Biochemist: How does an antibody grip a mostly helical surface where lysines and acidic residues lie among patches of isoleucine? Burying the greasy parts risks stranding the charges. The target is a bacterial HTH arsR-type domain-containing protein, and the binder is an antibody Fv.

Target sequence: MEKIYIDTAKILKAISDPKRLKIVDMLSCREQCACKLQKAFAITQPTLSHDMKVLVESGLIIDRRDGKNIFYSLNPEALKEFHTIMGEIFKNKLHCVCDGHGSHEKKAAGQP

Starting Fv: VH: QVQLQESGPGLVAPSQSLSITCTVSGFSLSDYMVNWVRQPPGKGLEWLGMISLSGRAFYNSALKSRLSISKDNSKSQVFLKMNSLHTDDTARYYCARRIGHDFDYWGQGTTVTVSS VL: DIVLTQSPASLSASVGETVTITCRASGNIGDNLAWYQQKQGKSPQLLVYYASKLQDGVPSRFSGSGSGTQYSLKINSLQPDDFGSYYCQHDRNNITTFGGGTKLEIK

Structure prediction before any mutation:
Amino acid sequence: MEKIYIDTAKILKAISDPKRLKIVDMLSCREQCACKLQKAFAITQPTLSHDMKVLVESGLIIDRRDGKNIFYSLNPEALKEFHTIMGEIFKNKLHCVCDGHGSHEKKAAGQP
Amino acid sequence: QVQLQESGPGLVAPSQSLSITCTVSGFSLSDYMVNWVRQPPGKGLEWLGMISLSGRAFYNSALKSRLSISKDNSKSQVFLKMNSLHTDDTARYYCARRIGHDFDYWGQGTTVTVSS
Amino acid sequence: DIVLTQSPASLSASVGETVTITCRASGNIGDNLAWYQQKQGKSPQLLVYYASKLQDGVPSRFSGSGSGTQYSLKINSLQPDDFGSYYCQHDRNNITTFGGGTKLEIK
Repeated sequence: MEKIYIDTAKILKAISDPKRLKIVDMLSCREQCACKLQKAFAITQPTLSHDMKVLVESGLIIDRRDGKNIFYSLNPEALKEFHTIMGEIFKNKLHCVCDGHGSHEKKAAGQP
Repeated sequence: QVQLQESGPGLVAPSQSLSITCTVSGFSLSDYMVNWVRQPPGKGLEWLGMISLSGRAFYNSALKSRLSISKDNSKSQVFLKMNSLHTDDTARYYCARRIGHDFDYWGQGTTVTVSS
Repeated sequence: DIVLTQSPASLSASVGETVTITCRASGNIGDNLAWYQQKQGKSPQLLVYYASKLQDGVPSRFSGSGSGTQYSLKINSLQPDDFGSYYCQHDRNNITTFGGGTKLEIK
């Protein structure tokens, strides 16, 4: 299986959970401490640690330790790569993946 | 065909600066990130840094003060500059295309010798 | 930052043998580990990513395994073309680290 689909699926799997998706939304504005995330979701530190491990391992979230505190933020470079790939997958294409060749120029829907 | 090709000065004197250009073809620098890796003779690979899709650079912390990475998307070129060269900066310098966390295409590399 | 320690540093083996190379991470990296092959005088080539996924075009006699902090690359039935150096690699927070390498030589 082509690496691009495996990379992308790891990110999709990480955000397929409603809680993790909400965490990503909360991080879209600014960096947040682990403590604030625990309070916002009324969850224990072990539960949050698991969710954040999944998100960090996907590459979508950056972690930063500052003393005893852990801070999280979106990885803008991973986000831009993800958006680029998803945009390519969702485009209306002249040729599909099943013909084994993805180099052809894409055409707008309705083009003869 | 995805291709990357490094072009550099070959021989450089200590204390001077190194400039290497990576010219890419078969893909757009707006779609893929490029990394720089060097390899001293007989030794292992050392990651130097990355230029991201947005044009931000990330560096090996040990070398950050001496490195500058930039790109020009319209010319399909990525640039590496290293200041204050030492003889132990003698190495083969590679550029590589990044997808996700890993490097799927590499240039052939260019050898830079730092010697008086 | 994560440090990757490869062992052995060098290894001699004969064609037809099976060899295993290891990479140890200084902290838990999940499955975010890749392996590269570098033949003498050539550029590195990606073999394995996400610890166990083979890059397209890589022969099935190569296999990666491991999780957490311990990782292995296994090469079954060595061919003459397999001799060279092997590197593990990890990426986190846009920073890449390579292991020190393992040189695989003909006995």

Structural biologist: Every structure and binding outcome here comes from computation, with nothing measured. Numbering runs sequentially along each chain; antibody residues are marked heavy or light, and all others are the target's. At the start, heavy CDR-H2 lies against E77, K80 and E81, CDR-H3 meets K3, I4 and E81, and the light chain covers I6, D7, K10 and the strand bearing I62 and D63.

Biochemist: Does heavy D31→A/heavy S52→D/light Y49→H reduce affinity?

Structural biologist: Yes, predicted affinity falls sharply, and no reliable complex emerges. Originally, heavy D31 in CDR-H1 rests on T84, heavy S52 in CDR-H2 hydrogen-bonds to E77, and light Y49, a framework residue, lies against K3 and I6 while bonding to the M1 backbone. An aspartate facing E77 could be repelled, but any of the three mutations may contribute.

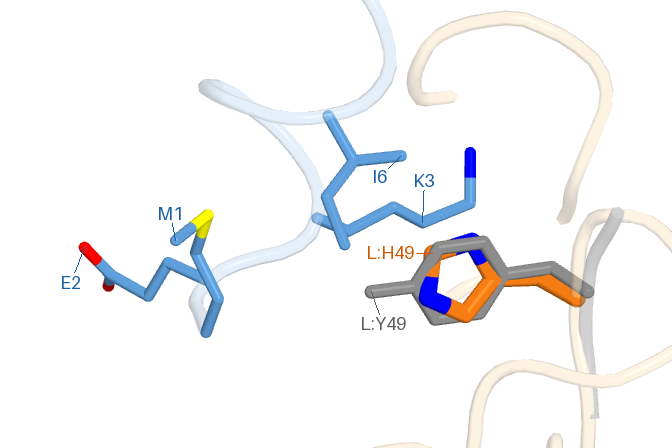
Light Y49→H, overlaid on the earlier pose near M1, E2, K3 and I6, with the old side chain gray, the new one orange and target residues blue. Here and below, any dashes link polar atoms that lie close in one sampled model; some don't hold up in repeat predictions, and the text doesn't count them.

Biochemist: Does heavy M33→R strengthen the hold?

Structural biologist: No, predicted binding stays roughly where it was. This CDR-H1 methionine only grazes E77 and E81. Arginine forms a salt bridge with E81, and heavy H101 gains a hydrogen bond to the E57 backbone. Perhaps stripping water from the charges costs what pairing them earns. The starting design stays.

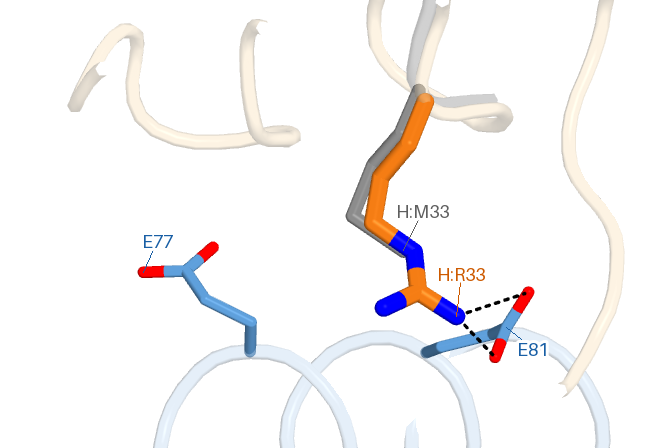
Heavy M33→R beside E77 and E81.

Biochemist: Stronger or weaker with heavy F58→L/light D56→E?

Structural biologist: Much weaker in the prediction, with no dependable pose. Heavy F58 in CDR-H2 lies against E77, whereas light D56 in CDR-L2 just brushes M1 and E2. Losing the ring's broad face seems the likelier cause, though the mutations aren't separated.

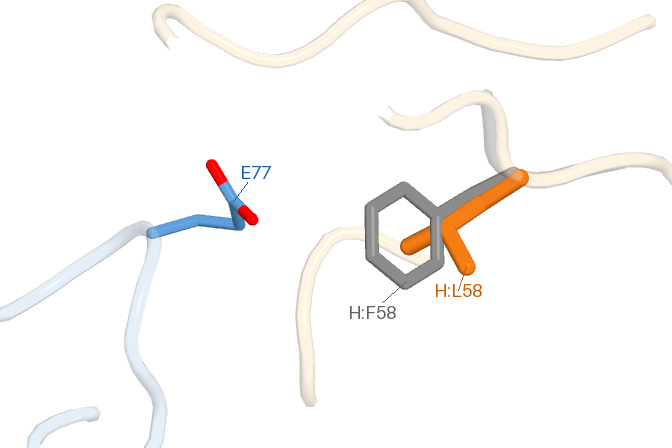
Heavy F58→L near E77, overlaid on the earlier pose.

Biochemist: Does heavy I99→L lower affinity?

Structural biologist: No, computed affinity rises, making this the best design so far. Both side chains at this CDR-H3 position nestle against K3 and I4, with a backbone hydrogen bond to K3. Elsewhere, heavy S54 gains a backbone bond to E77. Moving the branch away from the main chain may ease the loop's fit, but the local contacts don't explain the gain.

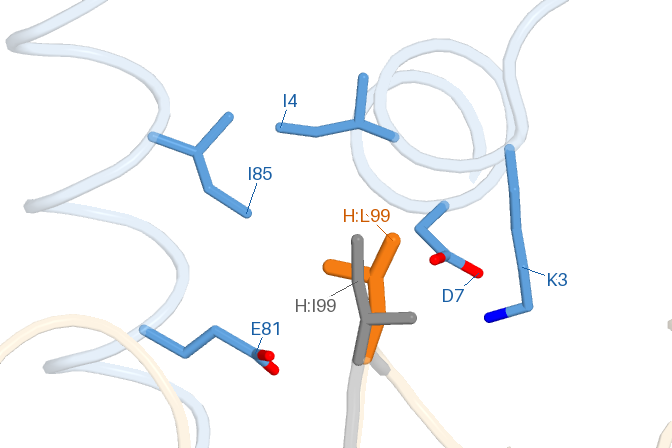
Heavy I99→L among K3, I4, D7, E81 and I85.

Biochemist: Keeping that leucine, does heavy S52→H/heavy L53→V tighten the grip?

Structural biologist: No, modelled binding gets far weaker and the placement becomes uncertain. In CDR-H2, heavy S52 bonds to E77 and heavy L53 leans on K80 and E81. Histidine may crowd the glutamate, and valine may fall short of the helix.

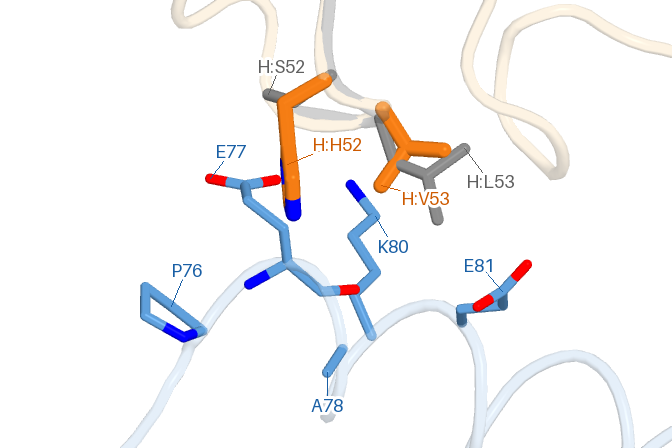
Heavy L53→V/heavy S52→H, overlaid on the earlier pose near P76, E77, K80 and E81.

Biochemist: Which way does heavy S52→K/light G30→R/light Y50→F move binding?

Structural biologist: Toward much weaker predicted binding, without a trustworthy pose. Lysine could in principle pair with E77, but may not fit where the serine sits. Light G30 in CDR-L1 skims E57, and arginine adds considerable bulk there. Light Y50 in CDR-L2 covers I6, D7 and K10, and phenylalanine lacks the hydroxyl for its bond to D7. All three are suspects.

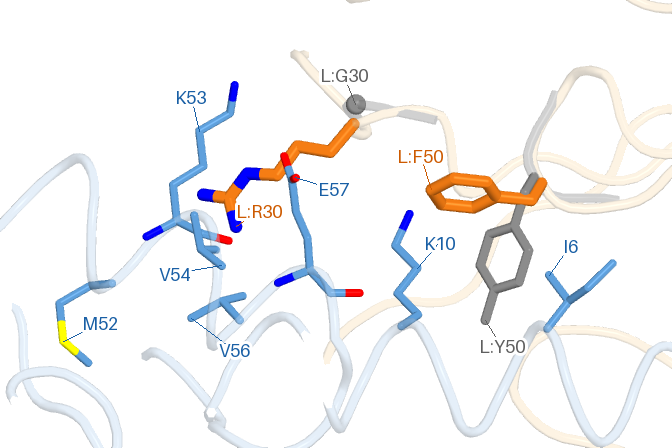
Light Y50→F/light G30→R, overlaid on the earlier pose near I6, K10, K53 and E57.

Biochemist: Does heavy H101→Y cost affinity?

Structural biologist: Yes, expected affinity drops steeply, and the complex is no longer placed with confidence. This CDR-H3 histidine makes only glancing contact with K3, E57, S58 and G59, yet its replacement alone is enough. I infer that the space suits a compact polar ring and cannot take the longer tyrosine.

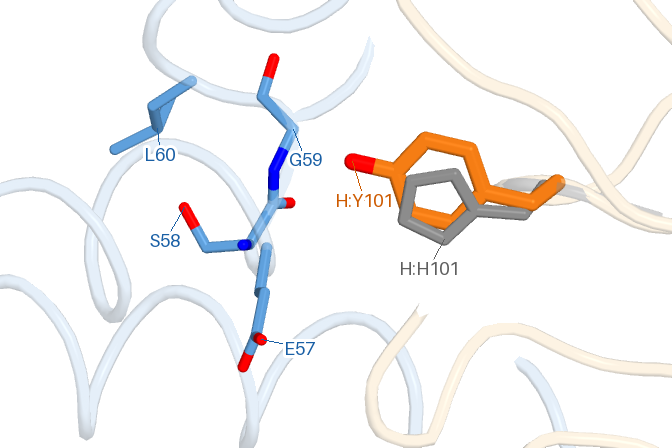
Heavy H101→Y, overlaid on the earlier pose near E57, S58, G59 and L60.

Biochemist: Does heavy S54→H improve the hold?

Structural biologist: No, computed binding is far weaker, with no convincing pose. This CDR-H2 serine bonds to E77 through both its backbone and its hydroxyl. A bigger side chain probably cannot reproduce that short-range arrangement, even if it can donate a hydrogen bond.

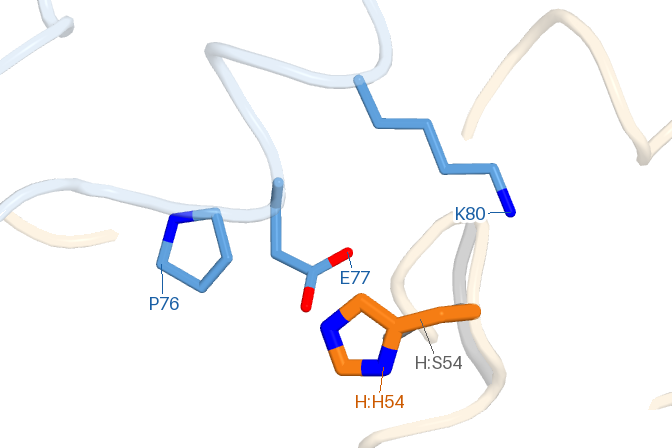
Heavy S54→H, overlaid on the earlier pose near P76, E77 and K80.

Biochemist: Is light Y50→T/light N93→Q stronger or weaker?

Structural biologist: Far weaker, the prediction says, and the binding mode is unresolved. Threonine keeps a hydroxyl but probably lacks tyrosine's reach to D7. Light N93 in CDR-L3 rests on I62 and bonds to both the backbone and side chain of D63, so an extra methylene could misalign its amide. Either might account for the loss.

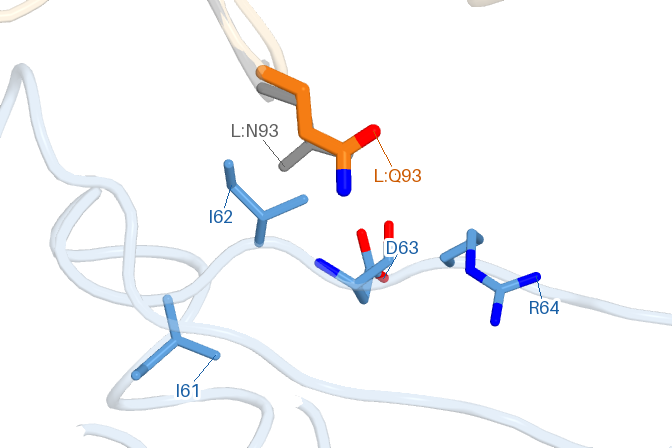
Light N93→Q, overlaid on the earlier pose near I61, I62, D63 and R64.

Biochemist: Does heavy L53→D reduce affinity?

Structural biologist: Yes, modelled affinity falls a long way, leaving no reliable pose. Leucine lies against K80 and E81, whose side chains have hydrocarbon stems. Aspartate gives up that nonpolar contact and brings negative charge near E77 and E81, which plausibly outweighs any attraction to K80.

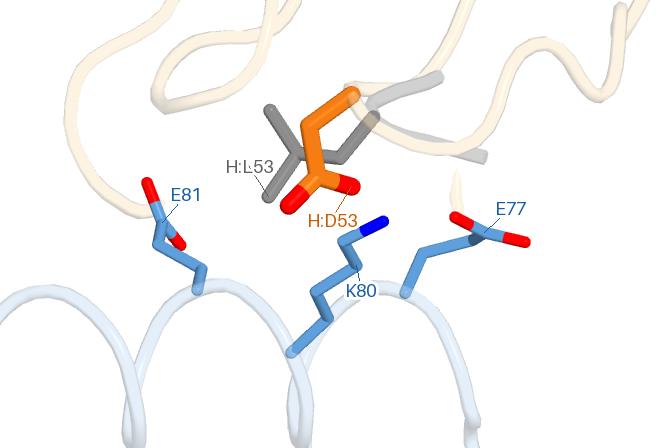
Heavy L53→D, overlaid on the earlier pose near E77, K80 and E81.

Biochemist: Does heavy G100→F/light K53→Y strengthen the hold?

Structural biologist: Yes, predicted binding strengthens, and both mutations join the best design so far. Heavy G100 in CDR-H3 offers only a backbone bond to E81. Phenylalanine keeps it and settles among D7, T8, I11, E81, F82 and I85, apparently filling a largely hydrophobic hollow between helices. In CDR-L2, light K53 has no lasting contact, while tyrosine reaches I6. The phenylalanine looks more influential, but neither is tested alone.

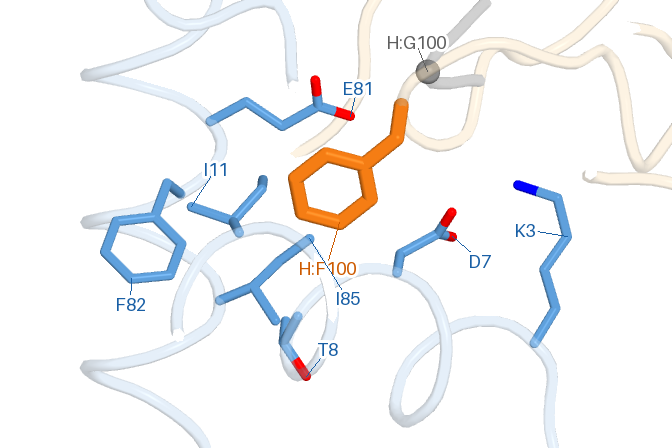
Heavy G100→F among D7, T8, I11, E81, F82 and I85.

Biochemist: On that background, stronger or weaker with light Y49→W/light D56→H?

Structural biologist: Much weaker, as computed. Tryptophan still lies against K3 and I6, as tyrosine does. Histidine removes the like-charge encounter of light D56 with E2, but finds no stable partner. Meanwhile heavy F100 loses touch with F82. The larger ring might shift the whole Fv, though these small changes don't fully explain such a drop.

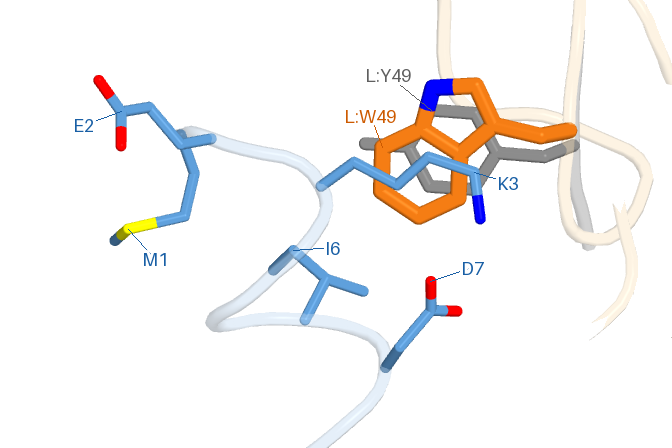
Light Y49→W beside M1, E2, K3, I6 and D7.

Biochemist: Does light Y49→K/light N93→T lower affinity?

Structural biologist: Yes, predicted affinity drops heavily, and the pose is in doubt. Lysine replaces the ring covering K3 and I6 with a positive charge near K3. Threonine removes the amide suited to bonding with D63. Two separate parts of the interface change, so I can't apportion the effect.

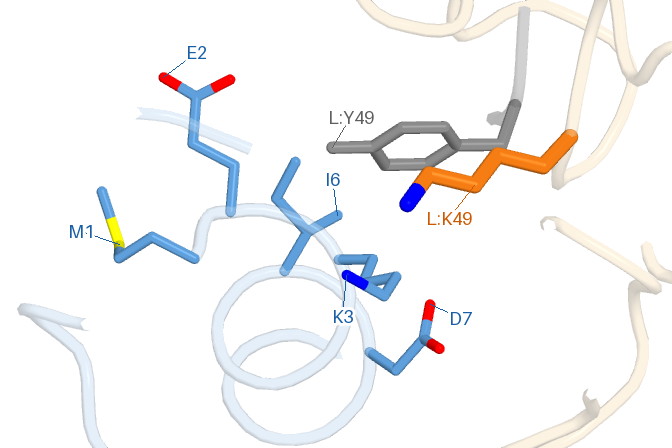
Light Y49→K near M1, E2, K3, I6 and D7.

Biochemist: Does heavy M33→L/light Y50→H firm up binding?

Structural biologist: No, modelled binding is about level, so neither is kept. Heavy M33 now rests on E81, which leucine only brushes. Histidine gives up tyrosine's packing against I6 and D7 but retains the D7 hydrogen bond and the K10 contact, and light D56 comes to touch E2. Phenylalanine and threonine, both in much weaker designs, may lack what histidine preserves: a donor that reaches D7.

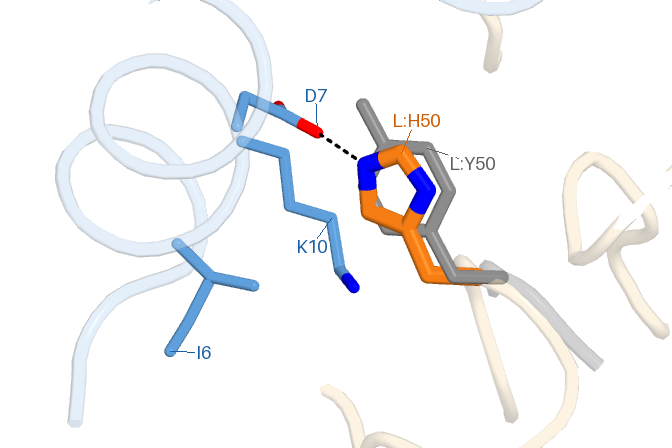
Light Y50→H beside I6, D7 and K10.

Biochemist: Stronger or weaker for heavy S52→G/heavy F58→Y/light S52→D?

Structural biologist: Stronger by prediction, and all three enter the best design so far. Glycine surrenders the bond from heavy S52 to E77, but tyrosine supplies one while preserving the ring contact. Heavy L53 adds a backbone bond to E77, heavy M33 meets it too, and heavy S54 reaches P76. Glycine may let the loop close in, consistent with the poor showing of designs carrying aspartate, histidine or lysine there. Light position 52 in CDR-L2 has no steady contact before or after. Individual contributions remain unknown.

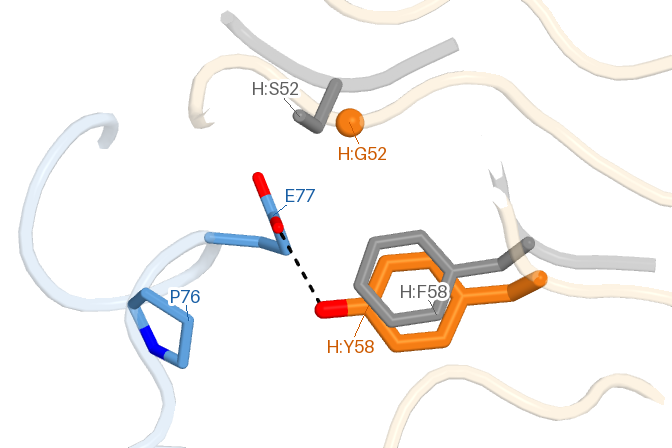
Heavy F58→Y/heavy S52→G beside P76 and E77.

Biochemist: From there, does heavy S30→A/heavy M33→R/heavy R98→Q reduce affinity?

Structural biologist: No, expected affinity seems steady, and the set is not adopted. Heavy position 30 in CDR-H1 stays clear of the target, and heavy position 98 in CDR-H3 merely grazes E81 either way. Arginine at heavy 33 keeps the E77 contact and again forms a salt bridge with E81, but heavy S54 loses P76 and light N94 loses its contact with E77. Once more, the added ion pair comes with no net gain.

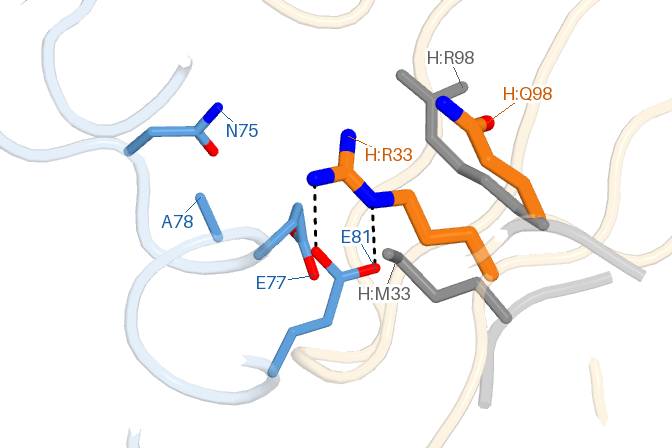
Heavy M33→R/heavy R98→Q near N75, E77, A78 and E81.

Biochemist: Does heavy Y32→D/heavy S54→K/heavy Y58→V strengthen the grip?

Structural biologist: No, computed binding gets far weaker. Heavy Y32 in CDR-H1 only skims I4; aspartate pairs with K107 but sits near the like-charged E81. Lysine loses the serine's bonds to E77 and its contacts with P76 and K80, and valine loses the tyrosine's hold on E77. Heavy D31, heavy L53 and heavy F100 also let go of T84, E81 and F82, respectively. Dismantling the network around E77 probably outweighs the new salt bridge.

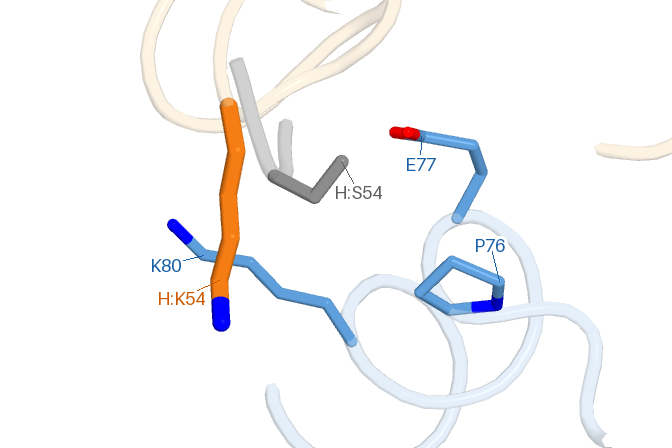
Heavy S54→K near P76, E77 and K80.

Biochemist: And heavy S30→A/light Y50→H, stronger or weaker?

Structural biologist: Neither; predicted binding is about equal, so the best design so far stands. Alanine, like serine, makes no lasting contact. Histidine again keeps the D7 bond and the K10 contact while releasing I6, and light Y53 now touches K10. That supports the idea that bonding to D7 matters more here than ring size.

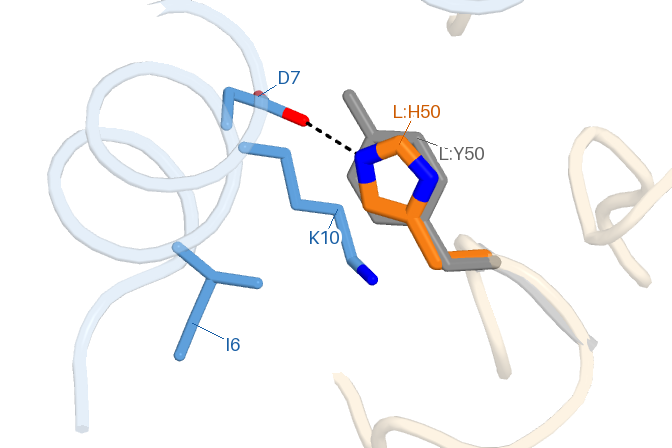
Light Y50→H next to I6, D7 and K10.

Biochemist: Which design comes out best overall?

Structural biologist: The one carrying heavy S52→G/F58→Y/I99→L/G100→F and light S52→D/K53→Y. Its predicted binding is far stronger than at the start, and its interface is modelled with confidence.

Final Fv: VH: QVQLQESGPGLVAPSQSLSITCTVSGFSLSDYMVNWVRQPPGKGLEWLGMIGLSGRAYYNSALKSRLSISKDNSKSQVFLKMNSLHTDDTARYYCARRLFHDFDYWGQGTTVTVSS VL: DIVLTQSPASLSASVGETVTITCRASGNIGDNLAWYQQKQGKSPQLLVYYADYLQDGVPSRFSGSGSGTQYSLKINSLQPDDFGSYYCQHDRNNITTFGGGTKLEIK

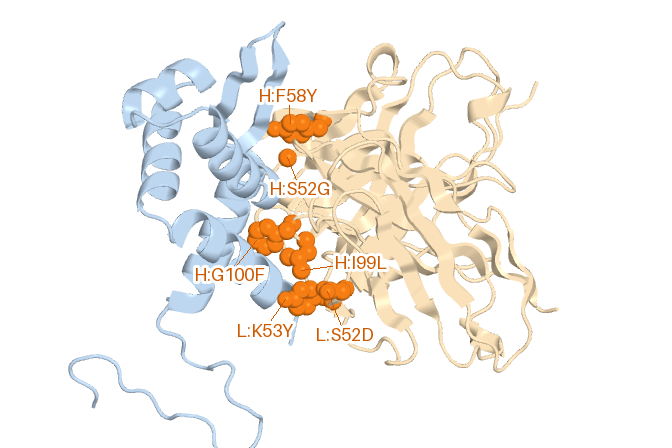
The whole final complex, with the target pale blue, the binder pale orange and side chains that differ from the start as orange spheres.

Biochemist: So what does this target want from a binder?

Structural biologist: The predictions favor nonpolar packing bordered by well-placed hydrogen bonds. In CDR-H3, that means heavy L99 against K3 and I4, an aromatic at heavy 100 reaching I11, F82 and I85, and the compact heavy H101, with heavy D102 pairing with K3. Around E77, they favor a tiny residue at heavy 52, leucine at heavy 53, serine at heavy 54 and tyrosine at heavy 58.

On the light chain, they favor tyrosines at 49 and 53 over I6, tyrosine or histidine at 50 to bond with D7, and asparagine at 93 for D63, though these preferences come from combined mutations. Light D31 and light R92 retain salt bridges to K10 and D63, but are never varied.

They argue against bulk at heavy 52, 54 and 101, an acid at heavy 53, and losing the ring at heavy 58. Although the surface is rich in charge, no design that adds a salt bridge improves predicted binding.